Mutating a minibinder against adenine phosphoribosyltransferase

The target, a bacterial adenine phosphoribosyltransferase: MDLKDHIRTVPDFPKPGILFYDISTLLAHPAAWRECVNQLKTIIAPMKPDLLIGIESRGFLPAAPLALELGVGFTMVRKKGKLPGECISHEYDLEYGSDIVQIQADAVKPGQKVVILDDLLATGGTLRAAIELSQKVGADVAGAACIIELLGLGGRDGLNAPFHSLISYEI

The starting binder, 73 residues long: MDRLMKLMMDVAADARAEGRTKAAEAVEDLMKEYEEDMESGKMSKEETLKKYKKKMNVLLHQIMGGDEIAKVQ

The binder's C-terminal strand pairs with the target backbone at G17, L19 and Y21, and the loop leading into that strand reaches target R58. Binder helix 1 lies against target K15 and I18. Helices 2 and 3 meet at target Y96, with helix 3 also covering target E95, A122, T123 and L150.

All structures and binding effects here are computed, not measured. Each mutant is built on the best design so far, called the parent, and compared with it. Mutations are always in the binder.

After D67G+E68D, the binder is predicted to bind far more loosely. In the parent's loop, D67 makes a backbone hydrogen bond to target R58, while E68 grazes target F20, R58 and L120. The mutant cannot be placed reliably, so its contacts are unknown. Glycine may make the loop too flexible, but the two mutations cannot be judged separately.

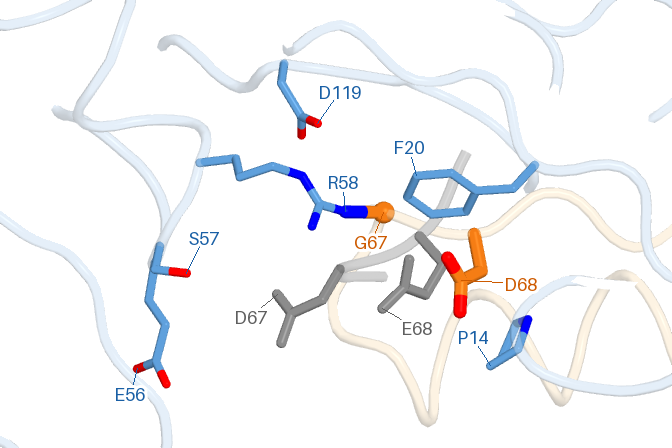
D67G+E68D near target F20 and R58, with old side chains in gray, new ones in orange and target residues in blue. The close-ups each come from a single predicted structure, whose polar contacts are dashed; the description keeps to bonds found in a majority of the models.

Here is the call for V58K: predicted binding is flat. On binder helix 3, valine rests against target E95 and T123, whereas lysine only brushes target T123 and L153. No salt bridge to E95 appears, a reminder that nearby opposite charges need not pair. The parent stays.

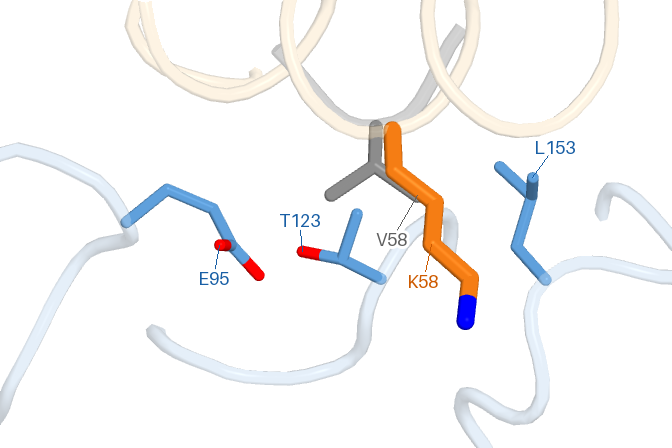
V58K with target E95, T123 and L153.

With V11Q, modelled binding weakens. V11 on binder helix 1 sits against target K15, which the glutamine hardly reaches. The binder shifts: its V58 and H61 gain target L153, but its L7 and D10 leave K15, and its K54 loses a hydrogen bond to target G152. A compact nonpolar group may better support the hydrocarbon stem of the lysine.

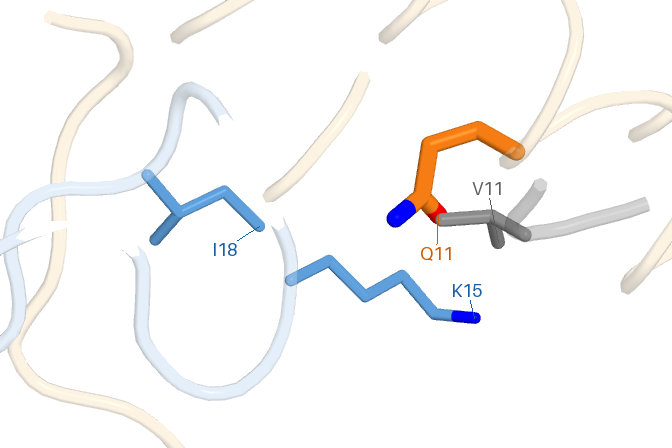
V11Q beside target K15 and I18.

Per the model, L7V+G65N probably lowers affinity for the target. L7 on binder helix 1 spans target K15 and I18; the shorter valine touches G17 and I18 instead. Binder D10 also loses K15, and binder I69 loses target I23. Loop position 65 makes only glancing contact either way. Poorer coverage of K15 is a plausible cause, though replacing a flexible glycine could also matter.

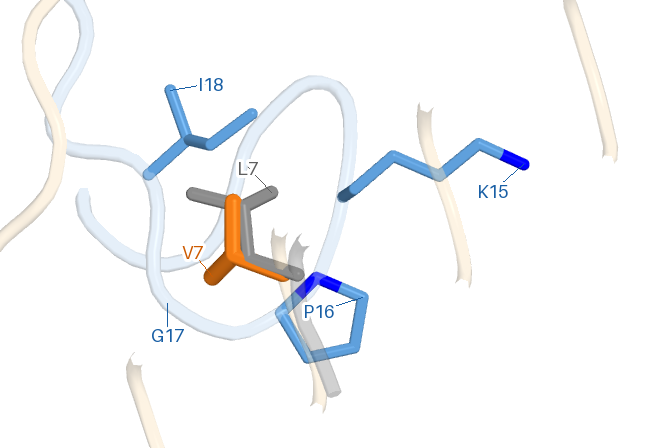
L7V beside target K15, G17 and I18.

Here's the takeaway for H61F: computed binding deteriorates. The histidine on binder helix 3 contacts target A122 and L150. Phenylalanine keeps A122 but trades L150 for L120, and binder V58 loses target T123. The larger ring seems to sit differently, so added hydrophobicity need not mean a better fit.

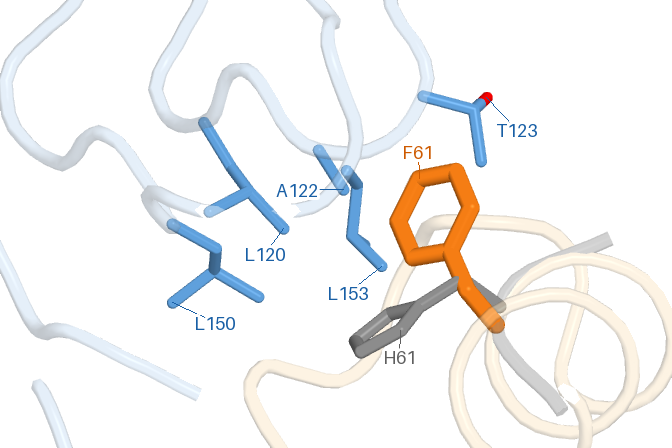
H61F among target L120, A122, T123 and L150.

From what the model says, I69M likely has no effect on binding. This binder strand residue keeps its backbone hydrogen bond with target Y21 and its packing against target Y21, I23, L120 and I148, while adding target D119. The pocket appears to accept either hydrophobic side chain, and isoleucine is retained.

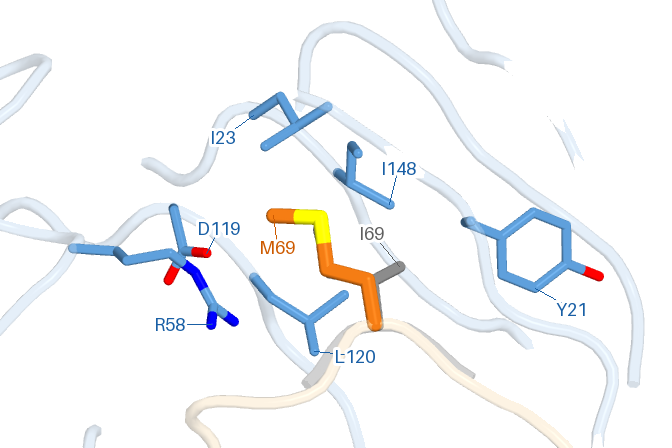
I69M among target Y21, I23, D119, L120 and I148.

After V27I+Q62E, the binder is expected to bind as before. Position 27 on helix 2 has no lasting target contact in either form. On helix 3, glutamate preserves the glutamine's packing and hydrogen bonds along the target loop from L94 to Y96. It brings a negative charge close to target E95, and binder L59 loses Y96, yet no net cost shows. Neither mutation is kept.

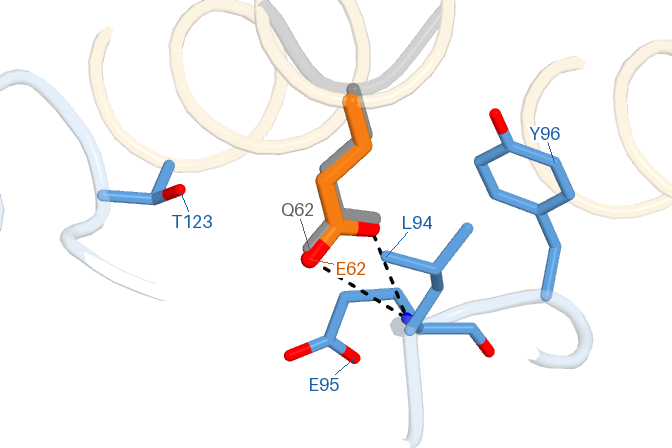
Q62E against target L94, E95 and Y96.

Here is the call for D10S+A23P: predicted binding is up. On binder helix 1, serine keeps the aspartate's contact with target K15 and adds a hydrogen bond to it. On helix 2, proline lies against target Y96 as alanine does, perhaps offering the aromatic ring more surface. Either or both could account for the gain, and the double mutant becomes the parent.

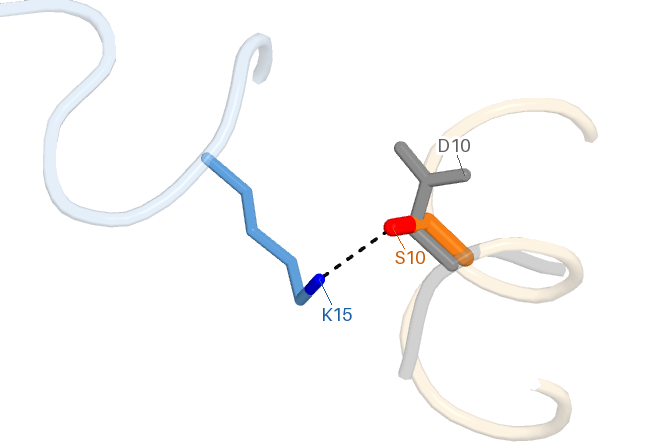
D10S beside target K15.

With L7A+K22V, modelled binding weakens sharply. Alanine at binder position 7 gives up target K15 and I18 and touches only G17. Binder S10 loses its hydrogen bond to K15, although binder D14 and M64 gain packing with target K15 and P14, respectively. Position 22 on helix 2 contacts target Y96 either way. Shortening L7 again accompanies a loss, but again a second mutation clouds the cause.

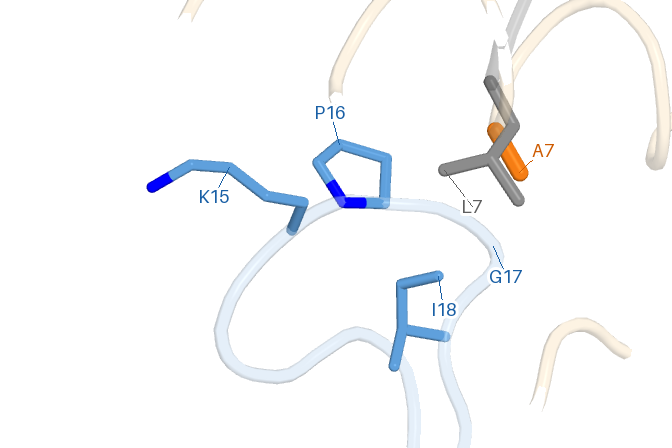
L7A beside target K15, G17 and I18.

Per the model, P23M probably lowers affinity for the target. Methionine still meets target Y96, but the neighboring binder residue K22 no longer does. A long, flexible chain may fit beside the tyrosine less well than compact proline. This does not establish whether proline outperforms the original alanine.

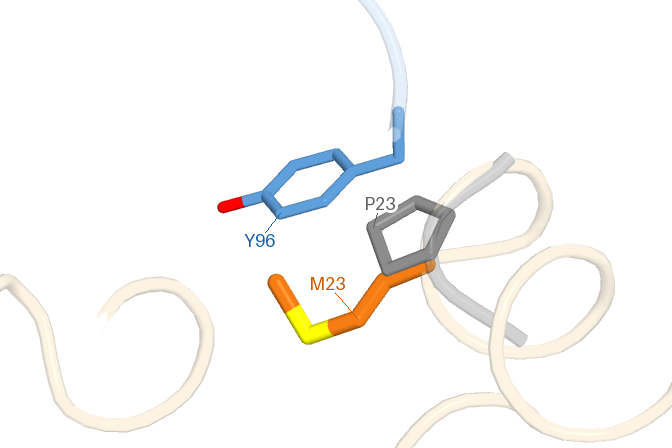
P23M beside target Y96.

Here's the takeaway for N57Y+I69M: computed binding deteriorates. N57 on binder helix 3 touches target I171; tyrosine also reaches target A122, L150 and L153, while binder H61 loses L150. M69 keeps the isoleucine's contacts. Since I69M alone is neutral in the earlier parent, the tyrosine is the likelier cause, perhaps because it crowds H61.

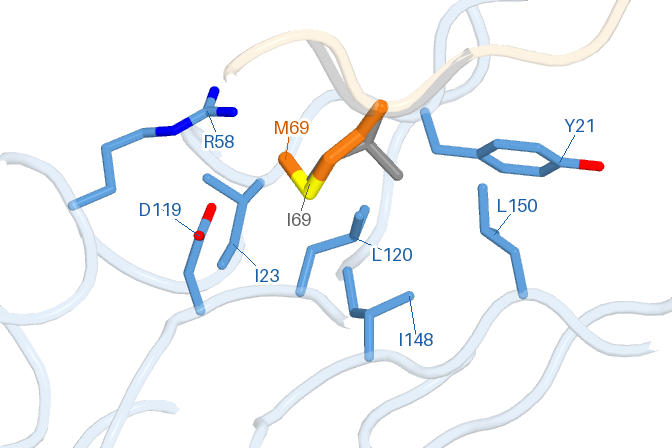
I69M with target Y21, I23, L120, I148 and L150.

From what the model says, D2S likely leaves binding unchanged. Neither residue at this N-terminal loop position stays in touch with the target. Elsewhere, binder M64 meets target P14 and binder Q73 hydrogen-bonds to target D12, without evident benefit. The parent keeps D2.

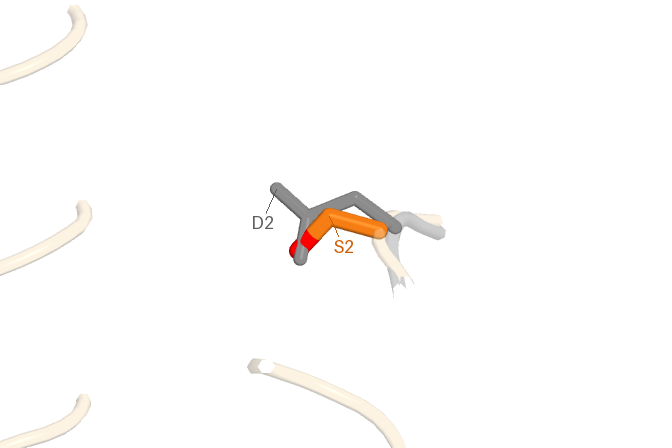
D2S, with no target residue near enough to draw.

After I63K, the binder is predicted to bind more loosely. I63 on helix 3 lies against target Y96 and makes a backbone hydrogen bond to it. Lysine still touches Y96 and forms a salt bridge with target E95, but the hydrogen bond disappears. Binder Q62 also loses its packing with Y96, and binder L60 with target I18. The new charge pair apparently cannot repay these losses.

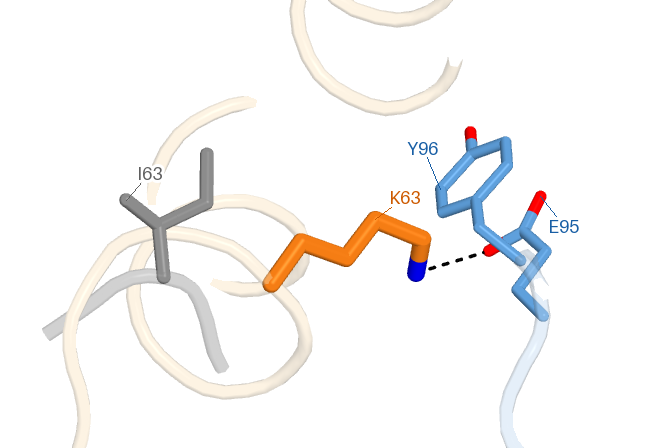
I63K beside target E95 and Y96.

Here is the call for D14K+D67I: predicted binding is far down. In the parent, D14 on helix 1 forms a salt bridge with target K15, and D67 hydrogen-bonds through its backbone to target R58. No dependable structure of the mutant complex emerges. Removing acids near these basic residues, and setting lysine against lysine, plausibly spoils the charge match, though each mutation's share is unknown.

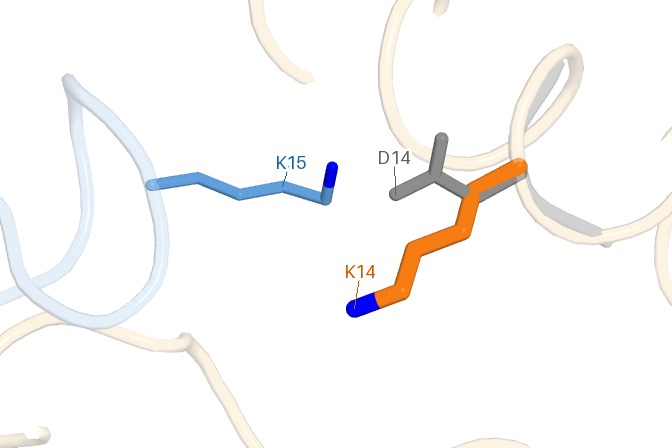
D14K near target K15, with the mutant laid onto the parent's pose.

With E68F, modelled binding improves. Glutamate in the binder loop touches target F20, whereas phenylalanine reaches target P14, I18 and F20, a nonpolar patch that should suit a ring better than a charge. Next door, binder D67 gains packing and a salt bridge with target R58, while binder Q73 loses its packing with target G17. This mutant becomes the parent.

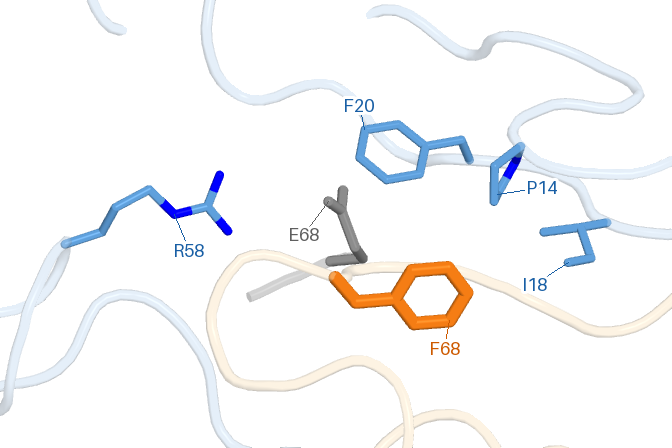
E68F among target P14, I18, F20 and R58.

Per the model, A70I probably boosts affinity for the target. Alanine on the binder strand contacts target F20; isoleucine covers I18 too, taking over that contact from binder F68. Binder M64 gains target P14, and binder K71 hydrogen-bonds to the backbone of target E170. A beta-branched side chain suits a strand and likely fills this patch more fully. A70I is carried forward.

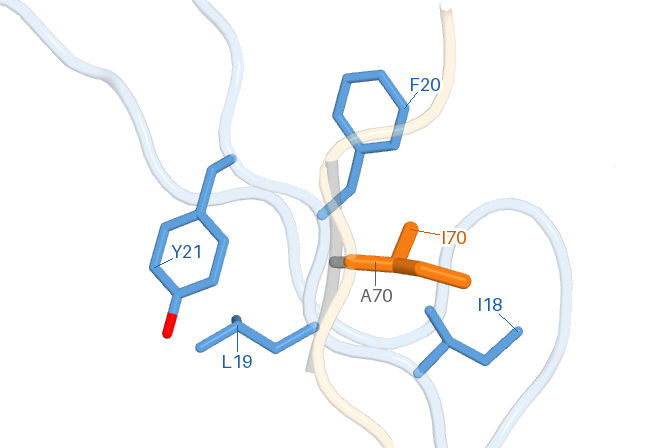
A70I alongside target I18, L19, F20 and Y21.

Here's the takeaway for A26F+Q62T: computed binding deteriorates greatly. On binder helix 2, phenylalanine adds target E95 to the alanine's contact with Y96. Threonine at binder position 62 keeps the glutamine's packing but hydrogen-bonds to the side chain of E95 instead of its backbone. Binder R20 gains a hydrogen bond to Y96, while binder K22, L59 and M64 lose target Y96, E95 and P14, respectively. Crowding by the ring or threonine's shorter reach could be responsible.

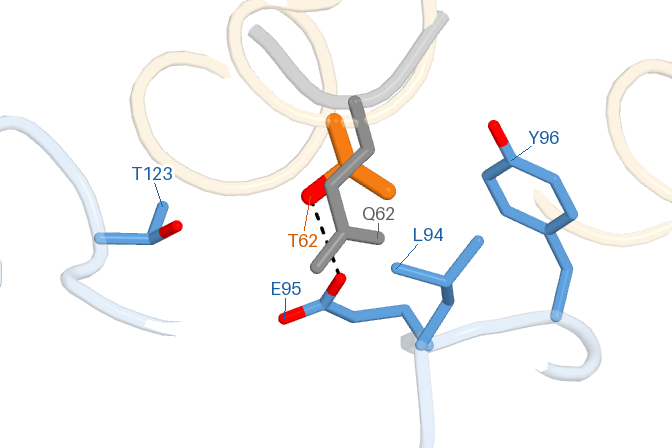
Q62T against target L94, E95 and Y96.

The best design carries D10S+A23P+E68F+A70I and is predicted to bind far better than the start: MDRLMKLMMSVAADARAEGRTKPAEAVEDLMKEYEEDMESGKMSKEETLKKYKKKMNVLLHQIMGGDFIIKVQ

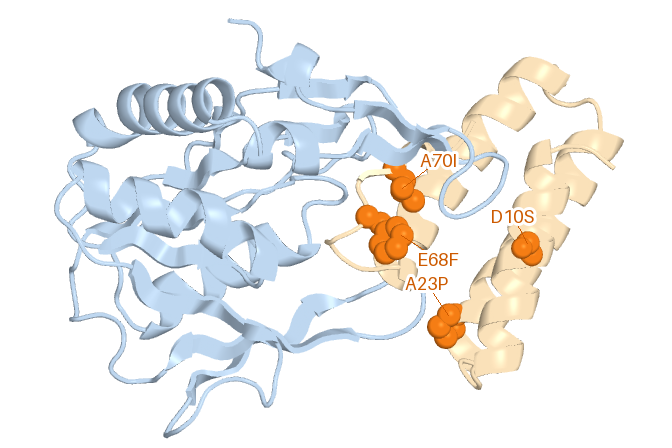
The final complex, with the target in pale blue, the binder in pale orange and side chains that differ from the start as orange spheres.

Against this target, the predictions favor a binder whose positions 69, 71 and 73 pair with the target backbone, with hydrophobic side chains covering target P14, I18 and F20. The clearest gains come from an aromatic ring at binder position 68 and a branched aliphatic at 70, while 69 accepts isoleucine or methionine. Around target K15, the favored binder has nonpolar L7 and V11, a hydrogen-bonding S10 and an acidic D14; another acid, D67, faces target R58. Around target Y96, it has compact P23 and A26, nonpolar I63, and glutamine or glutamate at 62. Several of these preferences rest on paired mutations and are less certain.

The predictions argue against shortening binder L7, removing the acids at 14 and 67, putting glutamine at 11 or lysine at 63, and adding bulk at 23, 26, 57 or 61. Larger side chains appear to pay on the nonpolar patch around target F20, whereas on the binder's helices they tend to displace contacts already in place.